# Side-chain replacements in a nanobody against a mannose PTS IIB component

The target was the mannose-specific IIB component of a Chloroflexota phosphotransferase system (PTS), possibly a single domain of that protein.

Target sequence: MSVMHVRMDNRLIHGQILVSWNSHYKIDHLIVTNDKVANDPLQITLLKAVTPIGAKVSVLTVEDCVKYCLSPEAEKENIFVIAKMPEDGLELVERGLSIPVLNLGNQAFVRNSKKLSNTVFLTEDGVKALKKIHEKGIKITCRMMPTDAEGEFWPTIEKTFPEWTK

Starting nanobody, numbered sequentially along the chain: QVQLQESGGGLVQSGGSLRLSCAASRNIYSLNFMGWYRQAPGNQRELVASILYSGRTNYVDSVKGRFTISRDIAENTVYLQMNSLNPEDTAVYYCKGNSEEKGKFLRYWGKGTQVTVSS

A model of the two together, with the target as the first chain:
Amino acid sequence: MSVMHVRMDNRLIHGQILVSWNSHYKIDHLIVTNDKVANDPLQITLLKAVTPIGAKVSVLTVEDCVKYCLSPEAEKENIFVIAKMPEDGLELVERGLSIPVLNLGNQAFVRNSKKLSNTVFLTEDGVKALKKIHEKGIKITCRMMPTDAEGEFWPTIEKTFPEWTK
Amino acid sequence: QVQLQESGGGLVQSGGSLRLSCAASRNIYSLNFMGWYRQAPGNQRELVASILYSGRTNYVDSVKGRFTISRDIAENTVYLQMNSLNPEDTAVYYCKGNSEEKGKFLRYWGKGTQVTVSS
């Protein structure tokens, strides 16, 4: 399996951030994964049109993303996965994606979310998904740029949302 | 740089067992992912089983319940116990390790070991 990075970012493709990660990893294949996005032809067209790098772009359901990443074809590629939300990251792992780290990226404010940082707001379901990811022994980082600290971020999440990590 | 060396392949009767070993030339702490792959004649190389540094394991459906991946961190070695072998398991088996060093994603492959299952 050749998945270099999994990022949870509800903006999906954000130009300057993706260009920086591409310079870092030399991405061959960008996979955007979320079931609603993968079933929305207009969003698929827009995502493919706005990608600022020369990589192949796929927009897949979480199930199809895992199936592809486990296929022989994927072994030849430098794959970067963008999931929309923490629940997608958990489903990737539950379906058998074998990754040691998930990167918690941008999560915009939504109803019933609470602030973790200026760019990350989490719902109760999101925090519970991150807890399950942590319990599976997967490191959670919080990195906007490749040069950001790679430390485990779960202790900070747990302290910020004690009511949701019980 | 990491060197990976497989051993334990050979000829075995259908229903038999083999244990493959993958010895790493240095501490496997730097390898976030270790996996066993196989390639039968005329086919693409496919993942069989994987183990993360955390100890988390994953298997493809065709080997679940028959194969077990394990490791010994002190010996820098990853194992594949293969039970209930059948002729369709005949392949060259490869060990792979992944690491991220100075921001670069690195892949290390062993030379492979032949497993042949006779009927």

All structures and changes in binding described here were predicted by computation, not measured.

Round 1. The first replacement was F33V in the binder's CDR1, where the phenylalanine ring rested against target M1 and S98. Predicted affinity afterwards stood far below that of the starting design, which remained the current lead. The variant could not be placed reliably on the target. Valine is hydrophobic too, but was probably too short to span those two residues.

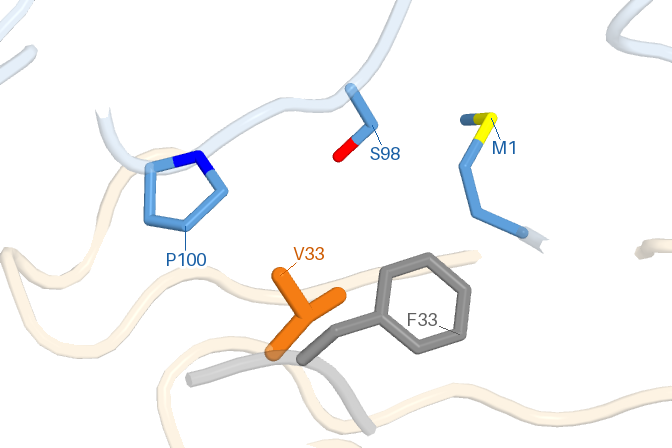
F33V beside target M1, S98 and P100, with the old side chain gray, the new one orange and the target's residues blue. Here and below, any dashes link polar atoms that lie close in one sampled model; the text follows the consensus of the predictions, so the two can differ.

Round 2. N58Q lengthened a binder CDR2 side chain that hydrogen-bonded to target S98. Once it was introduced, the modelled interaction weakened, and asparagine stayed. No dependable binding geometry emerged. Glutamine offers the same amide one carbon farther out, so the bond may have depended on asparagine's reach.

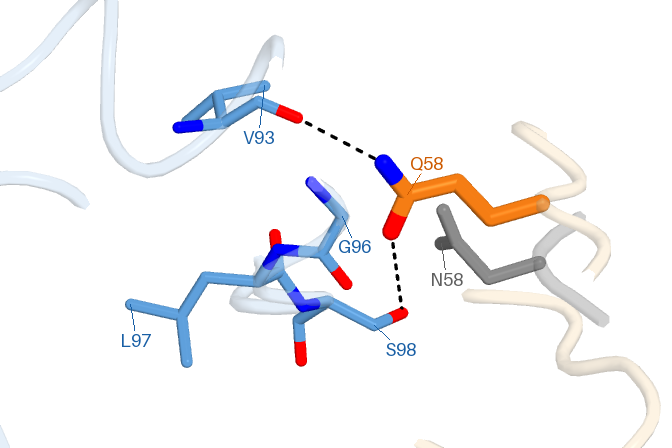
N58Q with target V93, G96, L97 and S98.

Round 3. N32S shortened a binder CDR1 residue that lay against target P100. The replacement was predicted to enhance affinity, and this variant became the current lead. Serine only grazed P100, so added contact did not explain the gain. A smaller polar group may simply have been easier to accommodate beside the nonpolar proline ring.

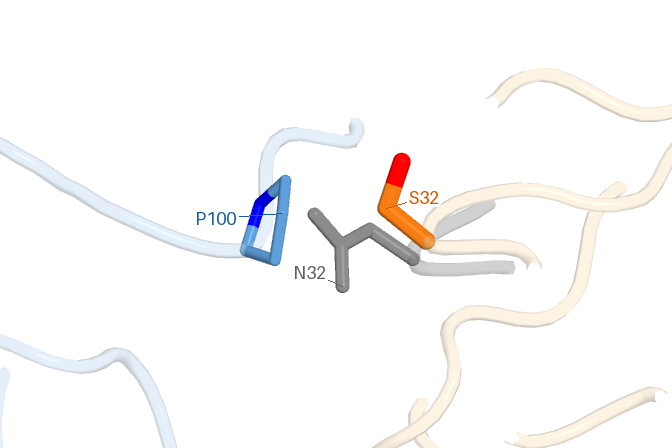
N32S next to target P100.

Round 4. L52I altered the binder's CDR2 where leucine packed against target S98, I99 and P100. Computed affinity stood far above that of the current lead, and isoleucine was carried forward. It touched the same three residues. Nearby, binder S54 gained a hydrogen bond to the backbone of target G137, and binder N58 shifted its packing from target S98 to G96. Isoleucine branches closer to the backbone, which may have seated the loop better.

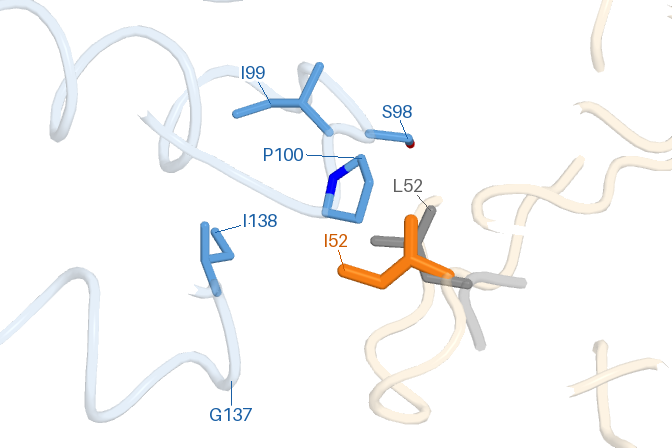
L52I with target S98, I99, P100, G137 and I138.

Round 5. R107I replaced a binder CDR3 arginine that hydrogen-bonded to target S2 and N78 and to the backbone of E75 and E77. The predicted interaction weakened sharply, and the replacement was dropped. Isoleucine made no lasting target contact, and binder F33 and I52 both lost their packing on target S98. A hydrocarbon side chain cannot donate hydrogen bonds, which probably left this polar site unsatisfied.

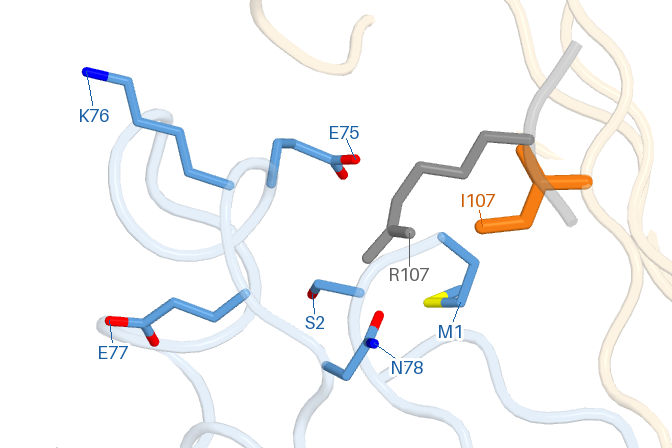
R107I with target M1, S2 and E75 to N78.

Round 6. S54E put an acidic side chain in the binder's CDR2, where serine touched target G137 and hydrogen-bonded to its backbone. It was classed as strongly affinity-reducing in the prediction, so serine stayed. Glutamate still touched G137 but lost the bond, while binder R56 left target K136 and bonded to the backbone of I99. A small hydroxyl probably suited this close approach better than a long carboxylate.

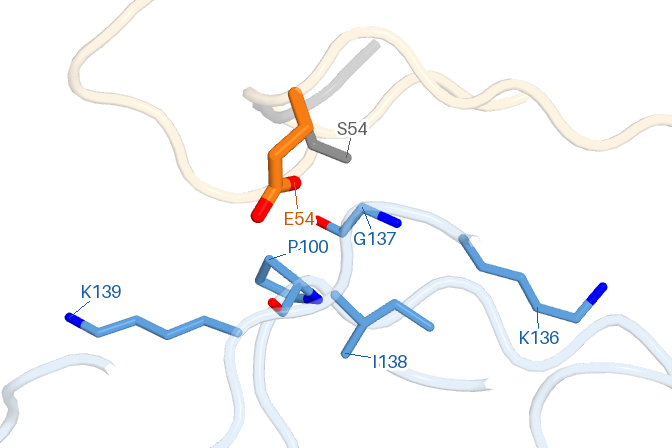
S54E with target P100 and K136 to K139.

Round 7. F105Y added a hydroxyl to the binder CDR3 ring that sat on target S2 and M4. Predicted affinity fell far below that of the current lead, which was kept. Tyrosine preserved both contacts and added a hydrogen bond to the backbone of target M1, so the contacts did not explain the loss. The site may have had little room for a larger, more polar ring.

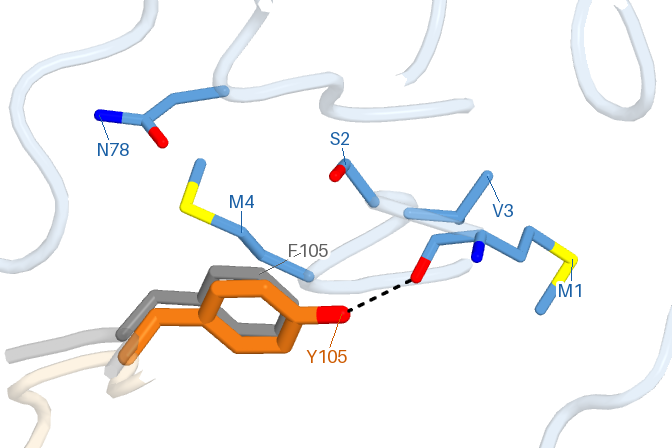
F105Y with target M1 to M4 and N78.

Round 8. F105W placed a double ring at the same binder position, in place of the phenylalanine on target S2 and M4. The modelled interaction again weakened greatly, and phenylalanine was retained. Tryptophan lay on target V3 and M4 instead, and binder K96 lost a hydrogen bond to target S2. Both aromatic replacements thus suggested a space fitted closely to phenylalanine.

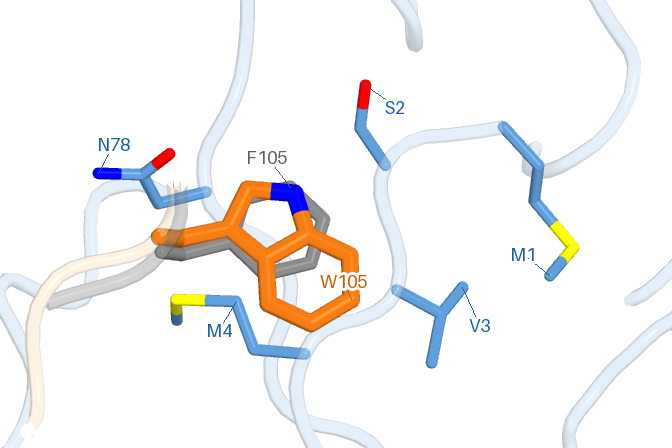
F105W with target M1 to M4 and N78.

Round 9. I52M exchanged the binder isoleucine covering target S98, I99 and P100 for an unbranched side chain. The prediction marked it as strongly affinity-reducing, and it was not adopted. The model gave no trustworthy arrangement of the complex. Since leucine, isoleucine and methionine are similarly sized and all hydrophobic, shape and flexibility probably made the difference.

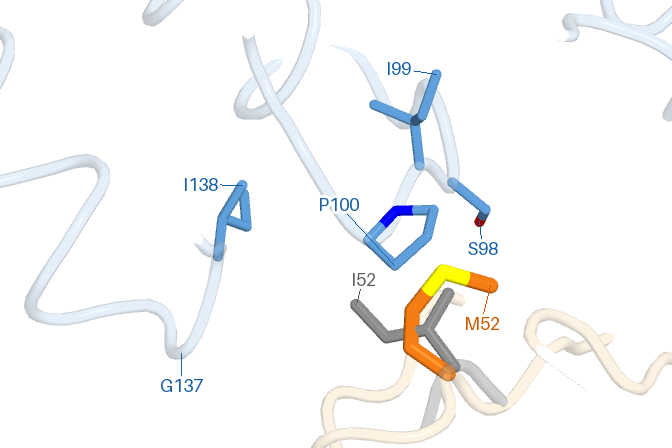
I52M with target S98, I99, P100, G137 and I138.

Round 10. R107H tested an imidazole in place of the binder arginine bonded to target S2, N78 and the E75 and E77 backbone. Expected affinity stood far below that of the current lead, so arginine remained. The variant's position on the target was uncertain. Histidine can donate hydrogen bonds, but it is shorter and mostly uncharged at neutral pH, and probably could not serve all these partners.

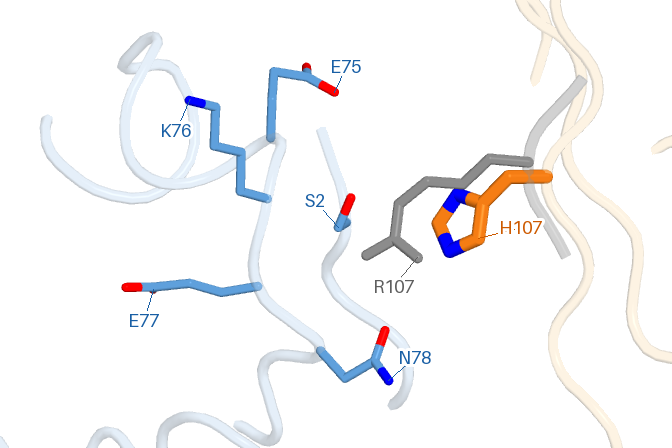
R107H with target S2 and E75 to N78.

Round 11. F33L and I52V were made together, shrinking the binder residues that packed on target M1 and S98 and on target S98 to P100, respectively. With both introduced, the predicted interaction weakened severely, and neither was kept. No reliable complex was obtained. Both may have thinned the packing around target S98, though their separate effects could not be distinguished.

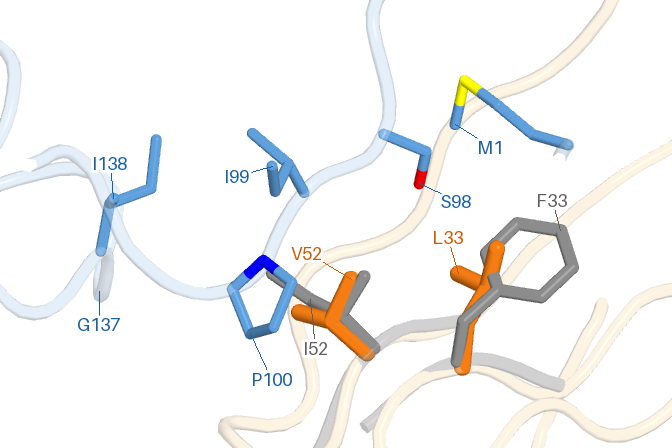
F33L and I52V with target M1, S98 to P100, G137 and I138.

Round 12. R56Y and E100D were also paired. In the binder's CDR2, R56 touched target K136 and I138, with its positive charge near the lysine's. In CDR3, E100 packed on and hydrogen-bonded to target Y25. The pair was predicted to be affinity-enhancing, and both entered the current lead. Y56 packed on target V93 and K136, while D100 kept both interactions with Y25. Relief of charge repulsion and a shorter, less mobile acid were both plausible contributors, but neither replacement was tested alone.

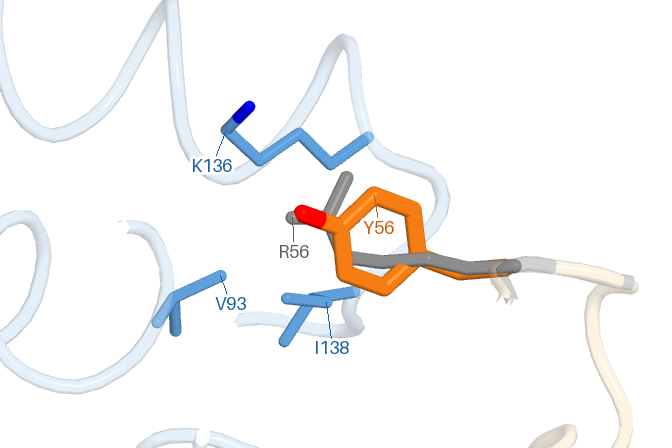
R56Y with target V93, K136 and I138.

Round 13. Y53I removed a binder CDR2 ring that leaned on target P100. Computed affinity stood about level with that of the current lead, and tyrosine was left in place. Isoleucine made only slight contact with P100, suggesting that the ring's packing had contributed little.

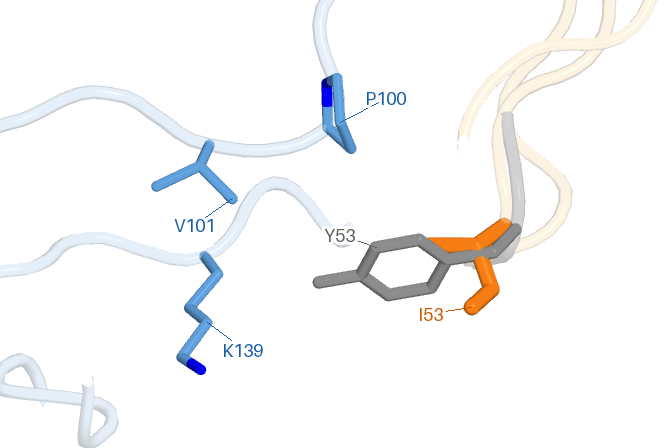
Y53I with target P100, V101 and K139.

Round 14. N58I made the binder nonpolar where asparagine touched target G96 and hydrogen-bonded to S98. The modelled interaction weakened, and the current lead stood. Isoleucine packed on target G96, L97 and S98 but could not form the bond. Binder I52 also lost contact with target S98, and binder F105 with V3. Together with N58Q, this suggested that a well-placed amide mattered more than broader packing.

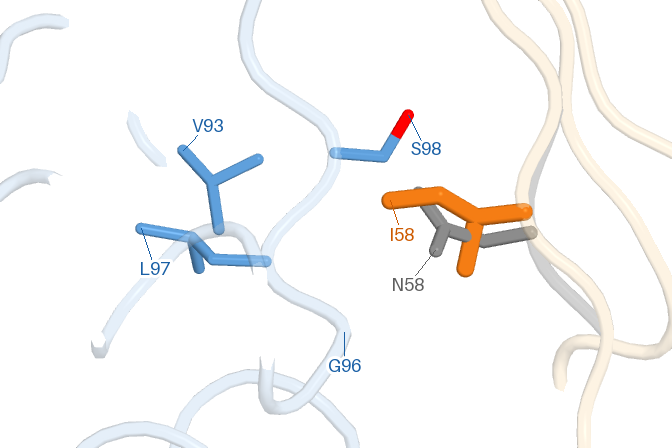
N58I with target V93, G96, L97 and S98.

Round 15. N98Y enlarged a binder CDR3 residue that hydrogen-bonded to the backbone of target M1. It was computed to be strongly affinity-reducing and was discarded. The variant had no well-defined placement. A bulky ring may have both broken the bond and crowded the start of the target chain.

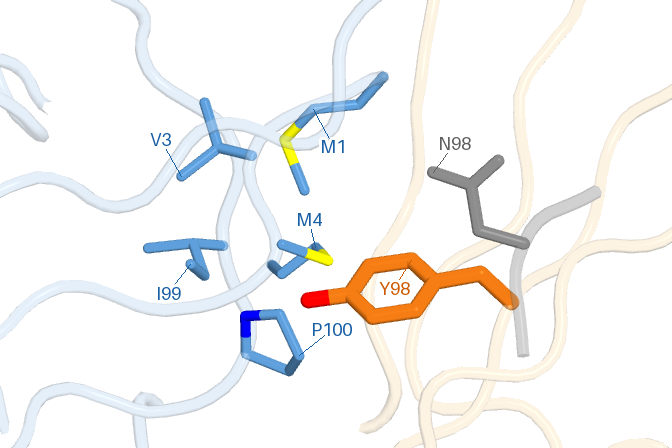
N98Y with target M1, V3, M4, I99 and P100.

Round 16. R107G removed the binder side chain that reached target S2, N78 and the E75 and E77 backbone. Predicted affinity stood far below that of the current lead, and arginine stayed. The binding geometry was again unresolved. Glycine had no side chain to supply the bonds and may also have loosened CDR3.

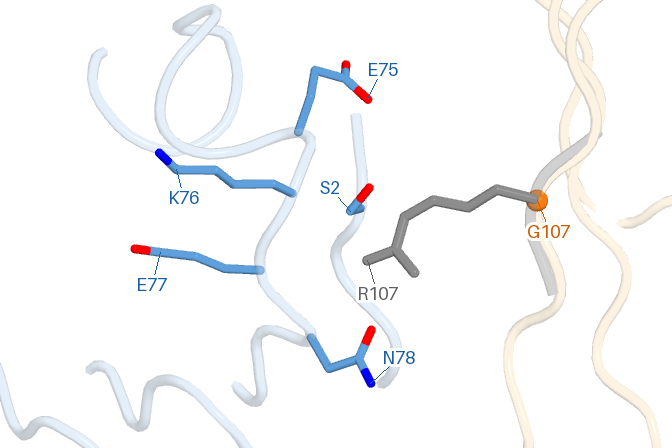
R107G, laid onto the earlier design's pose, with target S2 and E75 to N78.

Round 17. R107K substituted another long, positive side chain for the binder arginine bonded to target S2, N78 and the E75 and E77 backbone. The predicted interaction persisted essentially unaltered, and the current lead was retained. Lysine bonded to all the same partners. Set against isoleucine, histidine and glycine, this implied that the site needed a long, charged donor, though not necessarily arginine.

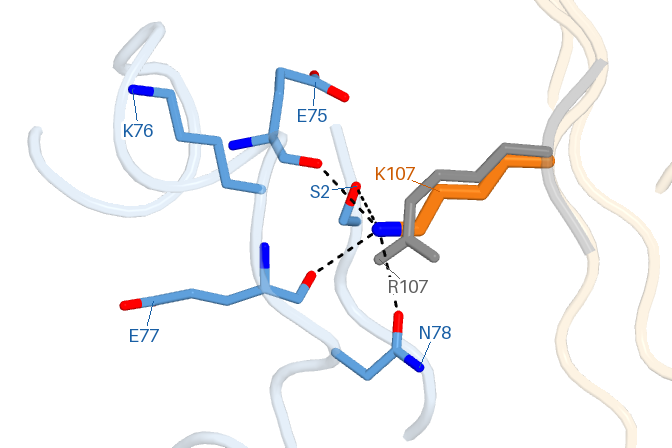
R107K with target S2 and E75 to N78.

The best design was the lead from round 12, carrying N32S, L52I, R56Y and E100D. It was predicted to bind far better than the starting nanobody, with a confidently modelled interface.

Final sequence: QVQLQESGGGLVQSGGSLRLSCAASRNIYSLSFMGWYRQAPGNQRELVASIIYSGYTNYVDSVKGRFTISRDIAENTVYLQMNSLNPEDTAVYYCKGNSDEKGKFLRYWGKGTQVTVSS

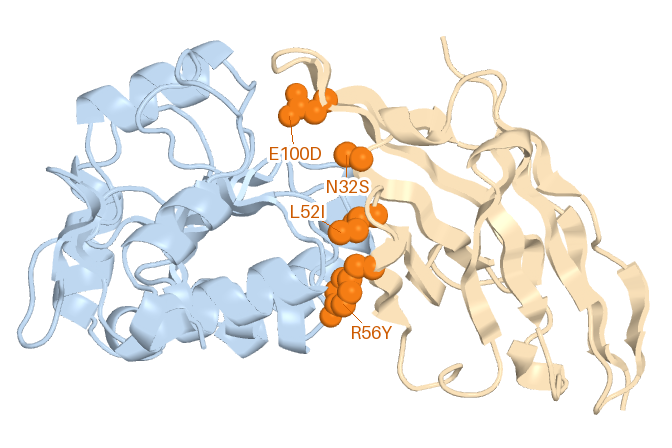
The final complex, with the target pale blue, the binder pale orange and side chains that differ from the start as orange spheres.

Around the target's first residues and its E75 to N78 stretch, the predictions favored a close fit and well-placed hydrogen bonds. The binder did best with phenylalanine at 33 and 105, asparagine at 98, and arginine or lysine at 107. Binder Y37 and K96, never varied, also engaged target M1 and E75, with K96 forming a salt bridge to the latter.

Along target G96 to P100 and G137, the predictions favored isoleucine at binder position 52, asparagine at 58 and small serines at 32 and 54, while 53 tolerated either tyrosine or isoleucine. Tyrosine at 56, against target V93 and K136, and aspartate at 100, against target Y25, were favored as a pair.

The predictions argued against shrinking binder residue 33, enlarging 98 or 105, and using methionine at 52, glutamate at 54, glutamine or isoleucine at 58, or a short or nonpolar residue at 107. An added hydrogen bond or wider packing did not by itself improve predicted binding.